Scientist: The target is a DUF4279 domain-containing protein from Pseudomonas, possibly just one domain of it: MTTTGEVYFAMYGDNFEPDEVTAYIGLTATEIFRKGPRSPDAPLRRNSCWSVSNGRIESDLIDVYEMSEALVTRLAPFAAKIVEAKQKFNLRCVFQTVLWIDQDEEAPMPAIGFGLPVIDFIHIVGATIDIDTYRN

The starting binder is this nanobody: QLQLVESGGGLVQAGGSLRLSCTASGSTNNMGWFRQGPGKEREFVAVINPSGTAAYYVDSVKGRFTISRDNAKNTLYLQMNSLKSEDTAVYYCAAILYYDELFNYWGKGTRVTVSS

A model of the two together, with the target as the first chain:
């Protein structure tokens, strides 16, 4: 199995309307969810979320430096609005990497890291970095 | 515990310039300027990171305002050029100690009035 990677930027809050964040920032979320019940069999969501992803990439050449730079290039024009939205809606920002790593001993490992423009963006919007890795 | 003191507000004619300063009582992380016009909610103006290498502005002030900081003096600046009547507001200095927080340290504000 080939390694799969995804990098996304998410904002979480206890109880906000994600569509208001879209309107405020002027950038359409890739995914949103709302606090509260989803279905009788699913756990209640404890917060709401607004997020933007460049999607999952399947490749032997996963490079988080490149993926994070591409996402930041897309987000940087909105950085001031993101800072405003974070403050206005009392949000917590997370810059997320998710990797499903091919367990084949001969498969290349992903390159994991962040360049200076990405670090500057993450810092100015006040995002934490989270990296989830899974055995594929 | 962290204290922020703004200065440099005043009355200025449209098209004029003004420079605001904010002195912090200690080291900070991101710093920013917010403003509150008459009868309006407080709004974001600009933010700058600790090293001064990255700064972002609300669209209405881009090209006219410049945020900067001098960490040796624990001082934040806002150079305001080409002022408009819409810029009339109380300007607040804001700071974060830990970069992932909301802005939770605030000055008392300095008043800027732009006359036509």
């Amino acid at each position: 199995m080939t390694t799969t990677g995804e990098v996304y930027f998410a904002m979480y809050g206890d109880n906000f309307e994600p569509d208001e964040v879209t309107a405020y920032i002027g950038l359409t979320a890739t995914e949103i969810f709302r606090k509260g019940p989803r279905s009788p069999d699913a756990p209640l969501r404890r917060n709401s979320c607004w997020s933007v992803s460049n999607g999952r990439i399947e490749s032997d050449l996963i490079d988080v430096y490149e993926m994070s730079e591409a996402l930041v290039t897309r987000l940087a024009p909105f950085a001031a609005k993101i800072v405003e939205a974070k403050q206005k809606f009392n949000l917590r920002c997370v810059f997320q990497t998710v990797l499903w790593i091919d367990q084949d001993e001969e498969a290349p490992m992903p390159a994991i890291g962040f360049g200076l423009p990405v670090i500057d963006f993450i810092h100015i919007v006040g995002a934490t970095i989270d990296i989830d890795t899974y055995r594929n | 515990q962290l204290q922020l003191v703004e200065s440099g507000g005043g009355l200025v004619q449209a098209g004029g310039s003004l420079r605001l300063s904010c002195t912090a009582s200690g080291s900070t992380n991101n710093m920013g300027w917010f403003r509150q016009g008459p009868g309006k909610e407080r709004e974001f103006v600009a933010v700058i990171n600790p090293s001064g290498t990255a700064a972002y502005y609300v669209d209405s002030v881009k090209g006219r305002f410049t945020i900067s900081r001098d960490n040796a003096k624990n001082t934040l600046y806002l150079q305001m050029n080409s002022l408009k009547s819409e810029d009339t507001a109380v300007y607040y200095c804001a700071a974060i100690l830990y970069y992932d927080e909301l802005f939770n340290y605030w000055g008392k504000g300095t008043r800027v009035t732009v006359s036509s």

Where do they meet?

Colleague: On a mostly helical patch of the target, within A79 to L91 and D120 to T128. Binder F44, V47 and Y56 cover a largely nonpolar surface around target A80, V83 and I124, while the binder loop from Y99 to F103 reaches target K86, Q87 and their neighbours. Numbering is sequential along each chain, with no antibody scheme. Every structure and outcome here is computed, not measured.

Scientist: Take N30->F. Binder N30 hydrogen-bonds to the backbone of target H123 and rests against I124. Where does this variant stand relative to the start?

Colleague: Far behind in predicted binding, with no reliable placement on the target. Phenylalanine's side chain cannot make that hydrogen bond, and its ring may be too bulky here.

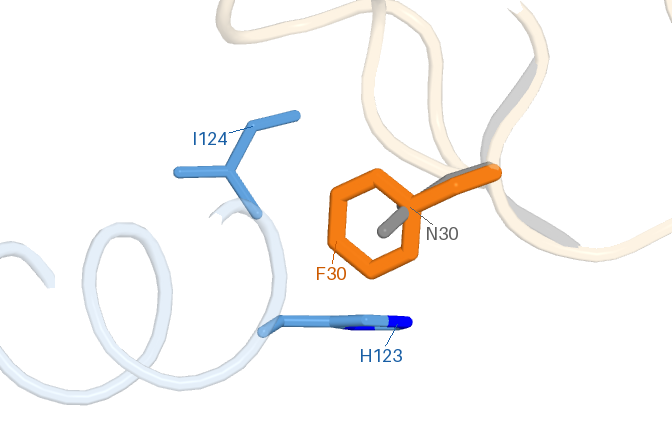
N30->F laid onto the earlier pose beside target H123 and I124, with the old side chain gray, the new one orange and target residues blue. In every panel, a dashed line is a polar contact in that particular model; some don't hold up in repeat predictions, and the text doesn't count them.

Scientist: Binder N49 only grazes target D120 and I124. Is N49->I predicted to leave binding intact?

Colleague: No, it is expected to impair it. I49 packs against target H123 and I124, but binder N30 loses its packing on I124. The new contact may come at that residue's expense.

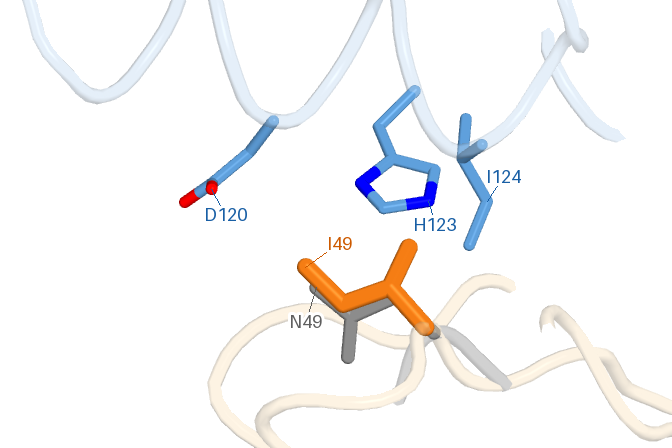
N49->I beside target D120, H123 and I124.

Scientist: Binder P50 lies against target H123. After P50->Q, is the nanobody expected to bind more or less avidly?

Colleague: Much less avidly, by the prediction, which finds no convincing bound arrangement. Proline's rigid ring probably shapes this turn for target H123 in a way flexible glutamine cannot.

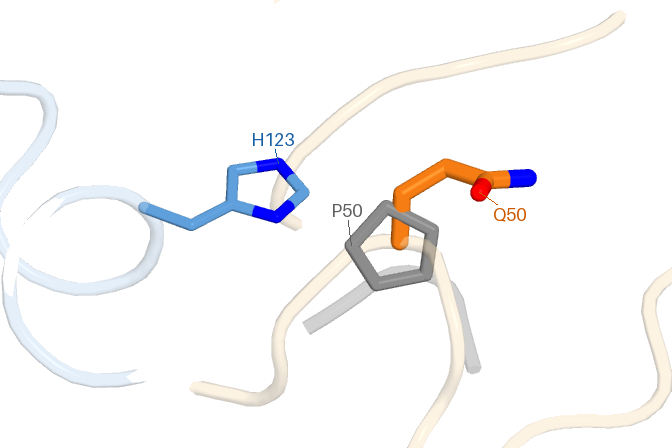
P50->Q beside target H123.

Scientist: Binder N29 packs and hydrogen-bonds with target H123, while binder T53 hardly reaches target D120. Where does N29->Y with T53->S stand?

Colleague: Far behind the start, still the running best, and the modelled complex is uncertain. Losing asparagine's hydrogen bond is a plausible cause, but the two swaps cannot be separated.

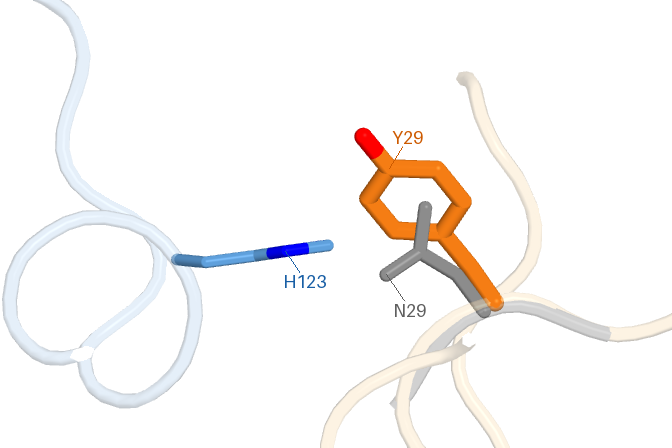
N29->Y beside target H123.

Scientist: Binder A54 touches target D120, and binder Y56 covers target A79, A80 and I124. Does predicted binding survive A54->V with Y56->L?

Colleague: Yes, and it is predicted to improve, so this becomes the running best. V54 reaches target I124 as well as D120, and L56 keeps tyrosine's partners. Binder E101 also meets target R92. Branched aliphatic side chains may fit this patch more snugly, though this variant alone cannot apportion the credit.

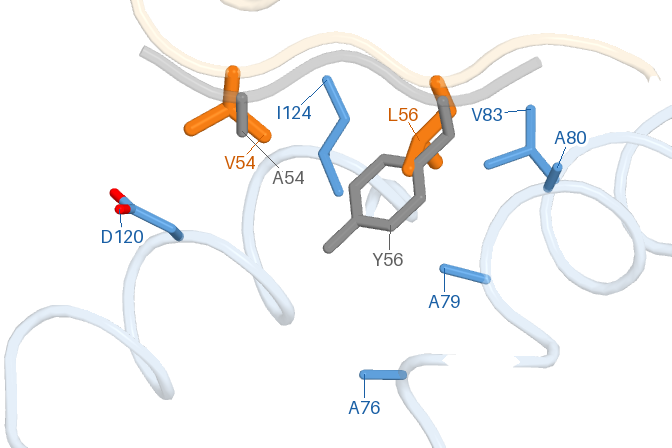
A54->V and Y56->L beside target A76, A79, A80, V83, D120 and I124.

Scientist: Binder L102 leans on target K86, Q87 and N90. After L102->N, is modelled binding tighter or looser?

Colleague: Tighter, in the prediction, and the swap is carried forward. N102 still packs against target K86 and Q87, and hydrogen-bonds to K86, N90 and the backbone of L91. An amide probably suits these polar groups better than a hydrocarbon does. Elsewhere, binder Y99 and D100 gain contacts, while N30 and E101 lose some.

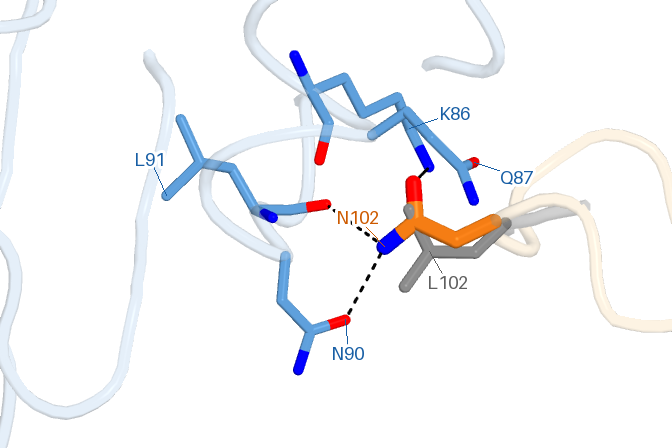
L102->N beside target K86, Q87, N90 and L91.

Scientist: Binder L56 sits on target A79, A80 and I124. Where does the reversal L56->Y stand against the running best?

Colleague: Far behind, as computed. Tyrosine touches the same residues, but binder N102 loses its bond to the target L91 backbone, and binder Y99 its packing on target A127. The larger ring may shift the whole binder slightly. With V54 held constant, leucine is clearly preferred.

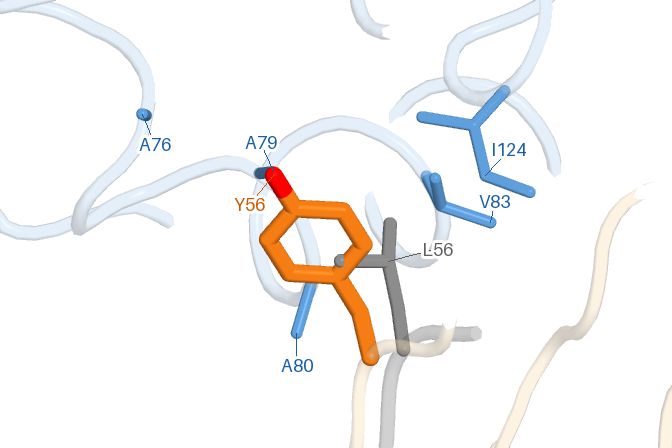
L56->Y beside target A76, A79, A80, V83 and I124.

Scientist: Binder I48 only brushes target I124. Does I48->P leave predicted binding intact?

Colleague: No, the predicted damage is severe, and no dependable complex emerges. Proline restricts the backbone and removes its amide hydrogen, so it probably distorts the strand supporting the nearby contact residues.

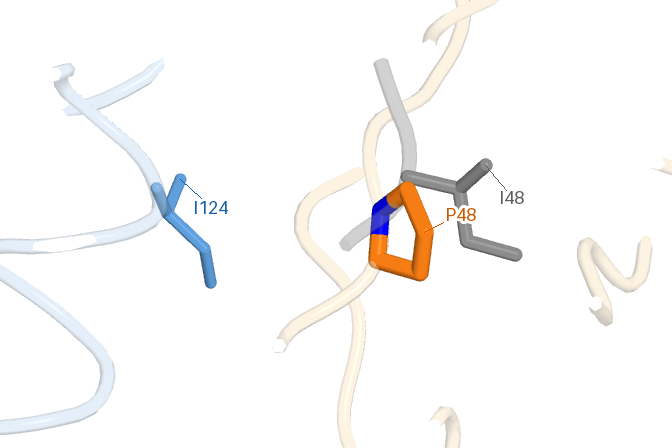
I48->P beside target I124.

Scientist: Binder V47 nestles against target V83 and I124. After V47->L, is binding expected to be more or less avid?

Colleague: Far less avid, the prediction suggests. Leucine keeps both partners, but binder L56 comes off target A80 and binder Y99 stops packing on target A127. The longer side chain may prop the surfaces apart.

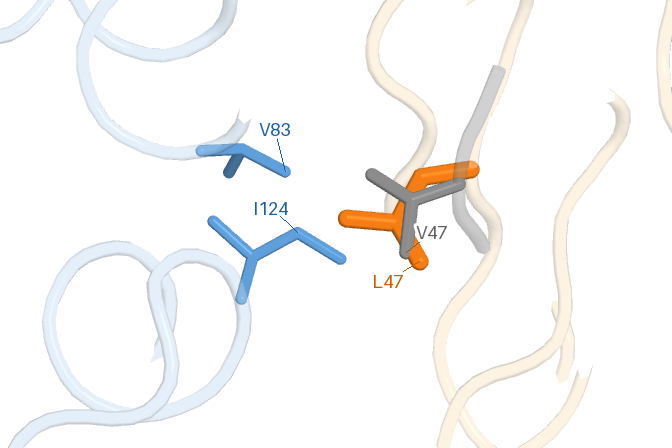
V47->L beside target V83 and I124.

Scientist: Binder F103 packs against target Q87 and hydrogen-bonds to it through its own backbone. How does F103->N compare with the running best?

Colleague: It is predicted to trail badly, with no trustworthy position on the target. Asparagine could in principle make the same backbone bond, so the missing ring is the likelier cause, whether it matters for packing or for bracing the loop.

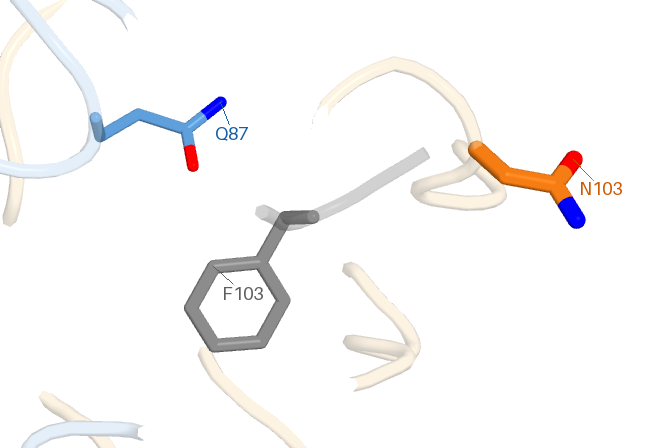
F103->N laid onto the earlier pose beside target Q87.

Scientist: Binder N102 hydrogen-bonds to target K86, N90 and the L91 backbone, and also touches Q87. Does modelled binding hold up after N102->G?

Colleague: No, it is predicted to weaken. Glycine only skims target K86 and Q87, and the hydrogen bonds are gone. That supports the idea that the amide itself helps, beyond simply replacing leucine's bulk.

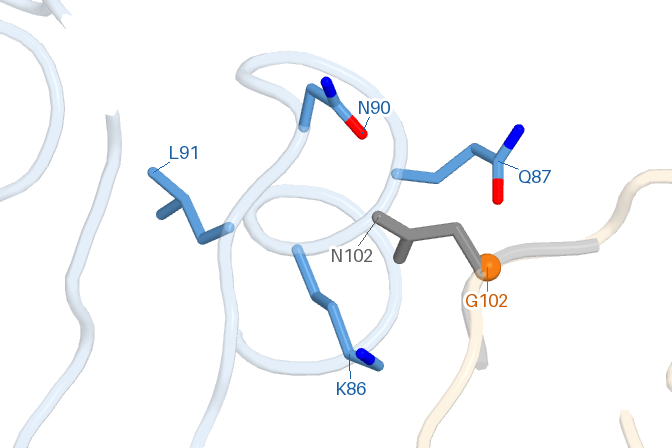
N102->G beside target K86, Q87, N90 and L91.

Scientist: Back at binder I48, with its glancing contact to target I124, does I48->W make predicted binding stronger or weaker?

Colleague: Much weaker, as modelled. Tryptophan also scarcely reaches target I124. Binder T53 gains a hydrogen bond to target D120, and binder N102 to the target K86 backbone, yet binder L56 leaves target A80. Position 48 probably supports the nanobody's own fold, which a bulky ring could disturb.

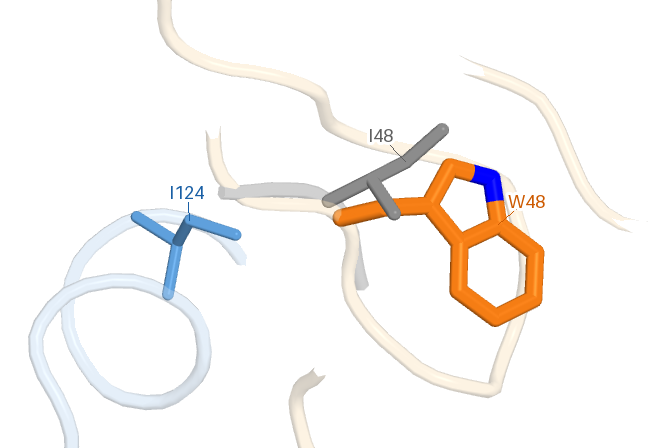
I48->W beside target I124.

Scientist: Binder V54 contacts target D120 and I124. Where does the reversal V54->A stand?

Colleague: Far behind the running best in the predictions. Alanine keeps target D120 but falls short of I124. Binder L56 loses target A80, which binder F44 picks up, and binder Y99 trades packing on target H123 and A127 for T128. Valine's extra methyl groups seem to help seat the binder, so V54 and L56 each matter in this background.

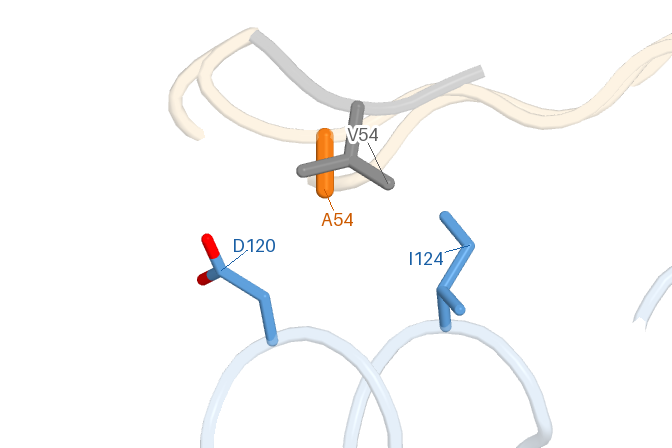
V54->A beside target D120 and I124.

Scientist: Binder D100 rests on target T128, and its backbone hydrogen-bonds to target K86. Is D100->Y expected to leave binding intact?

Colleague: Yes, and predicted binding improves, making this the running best. Y100 keeps both contacts, and binder Y99 gains a hydrogen bond to the target A127 backbone. The ring may lie better against target T128 and help settle the binder loop.

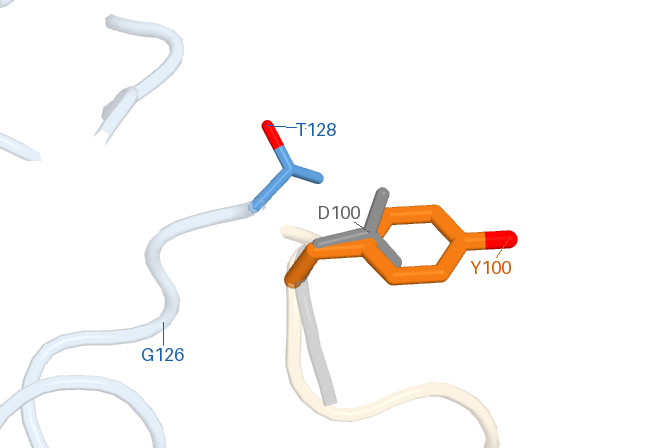
D100->Y beside target G126 and T128.

Scientist: With binder Y100 now touching target K86 and T128, does Y100->R give more or less avid binding in the model?

Colleague: Much less avid, by the prediction. Arginine keeps those contacts, though binder Y99 loses its packing on target A127. That hardly explains so large a drop, but a positive charge near target K86 may be unfavourable.

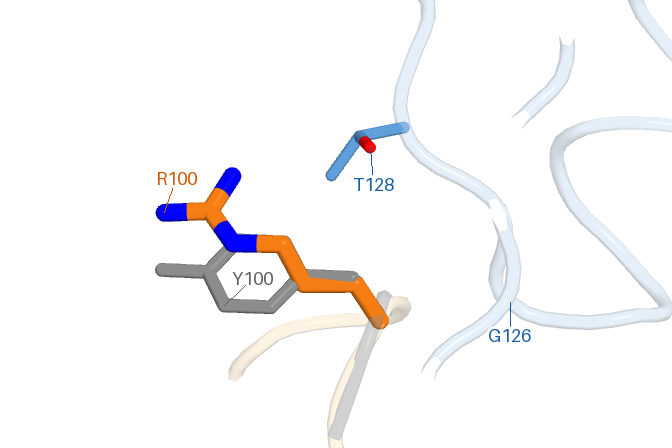
Y100->R beside target G126 and T128.

Scientist: Binder L56 covers target A79, A80 and I124, and binder F103 holds target Q87. Where does L56->F with F103->I stand?

Colleague: Far behind the running best, as computed, with no credible bound arrangement. Either swap could be responsible, since a ring at 56 and the loss of the ring at 103 each fare poorly in other variants.

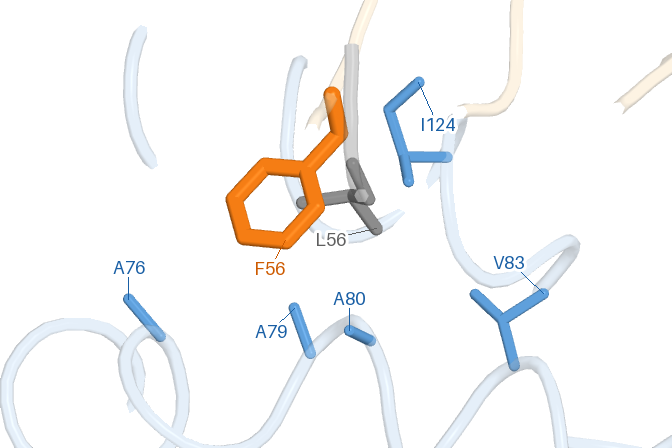
L56->F beside target A76, A79, A80, V83 and I124.

Scientist: Binder I48 just skirts target I124, while binder V54 presses on target D120 and I124. Does predicted binding withstand I48->W with V54->K?

Colleague: No, it is predicted to suffer greatly. W48 remains marginal to the interface, and K54 touches target I124 without forming a salt bridge to D120. I48->W alone is already very costly, so lysine's own effect is unclear.

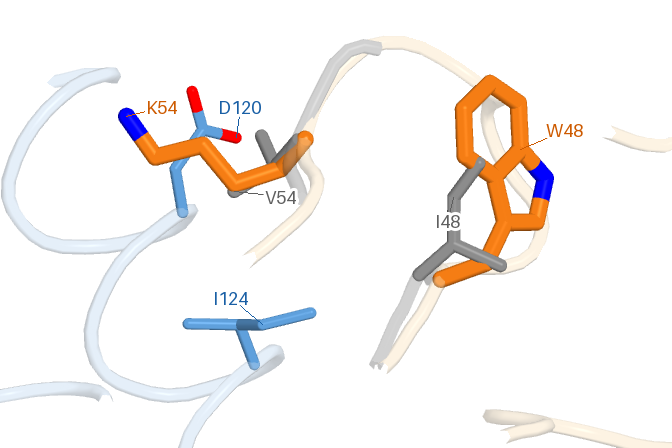
I48->W and V54->K beside target D120 and I124.

Scientist: Which design comes out best overall?

Colleague: The one carrying A54->V, Y56->L, D100->Y and L102->N. Its predicted binding is far better than the start's, and its interface is confidently modelled: QLQLVESGGGLVQAGGSLRLSCTASGSTNNMGWFRQGPGKEREFVAVINPSGTVALYVDSVKGRFTISRDNAKNTLYLQMNSLKSEDTAVYYCAAILYYYENFNYWGKGTRVTVSS

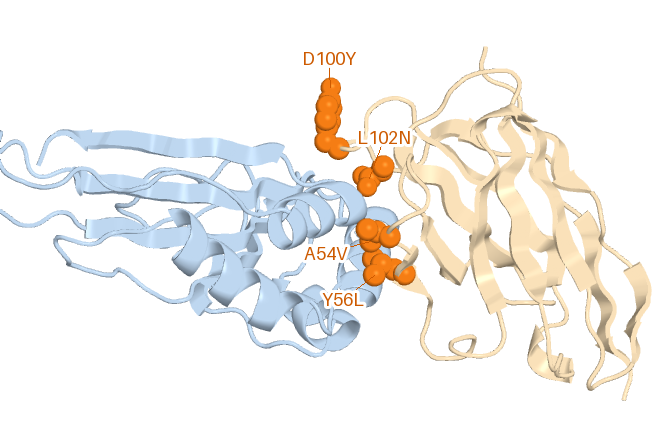
The whole final complex, with the target pale blue, the binder pale orange and side chains that differ from the start as orange spheres.

Scientist: So what does this target want from a binder?

Colleague: Over target A79, A80, V83 and I124, the predictions favour closely sized aliphatic side chains: valine at binder 47 and 54, and leucine at 56. Near target K86, Q87 and N90, they favour a hydrogen-bonding asparagine at binder 102 beside phenylalanine at 103, with tyrosine at binder 100 against target T128. Around target H123, they favour keeping binder N30 and P50, along with N49 and, less certainly, N29.

They disfavour extra bulk at binder 47 or 56, trimming 54 or 102, arginine at 100, and proline or tryptophan in place of I48, even though that residue hardly meets the target.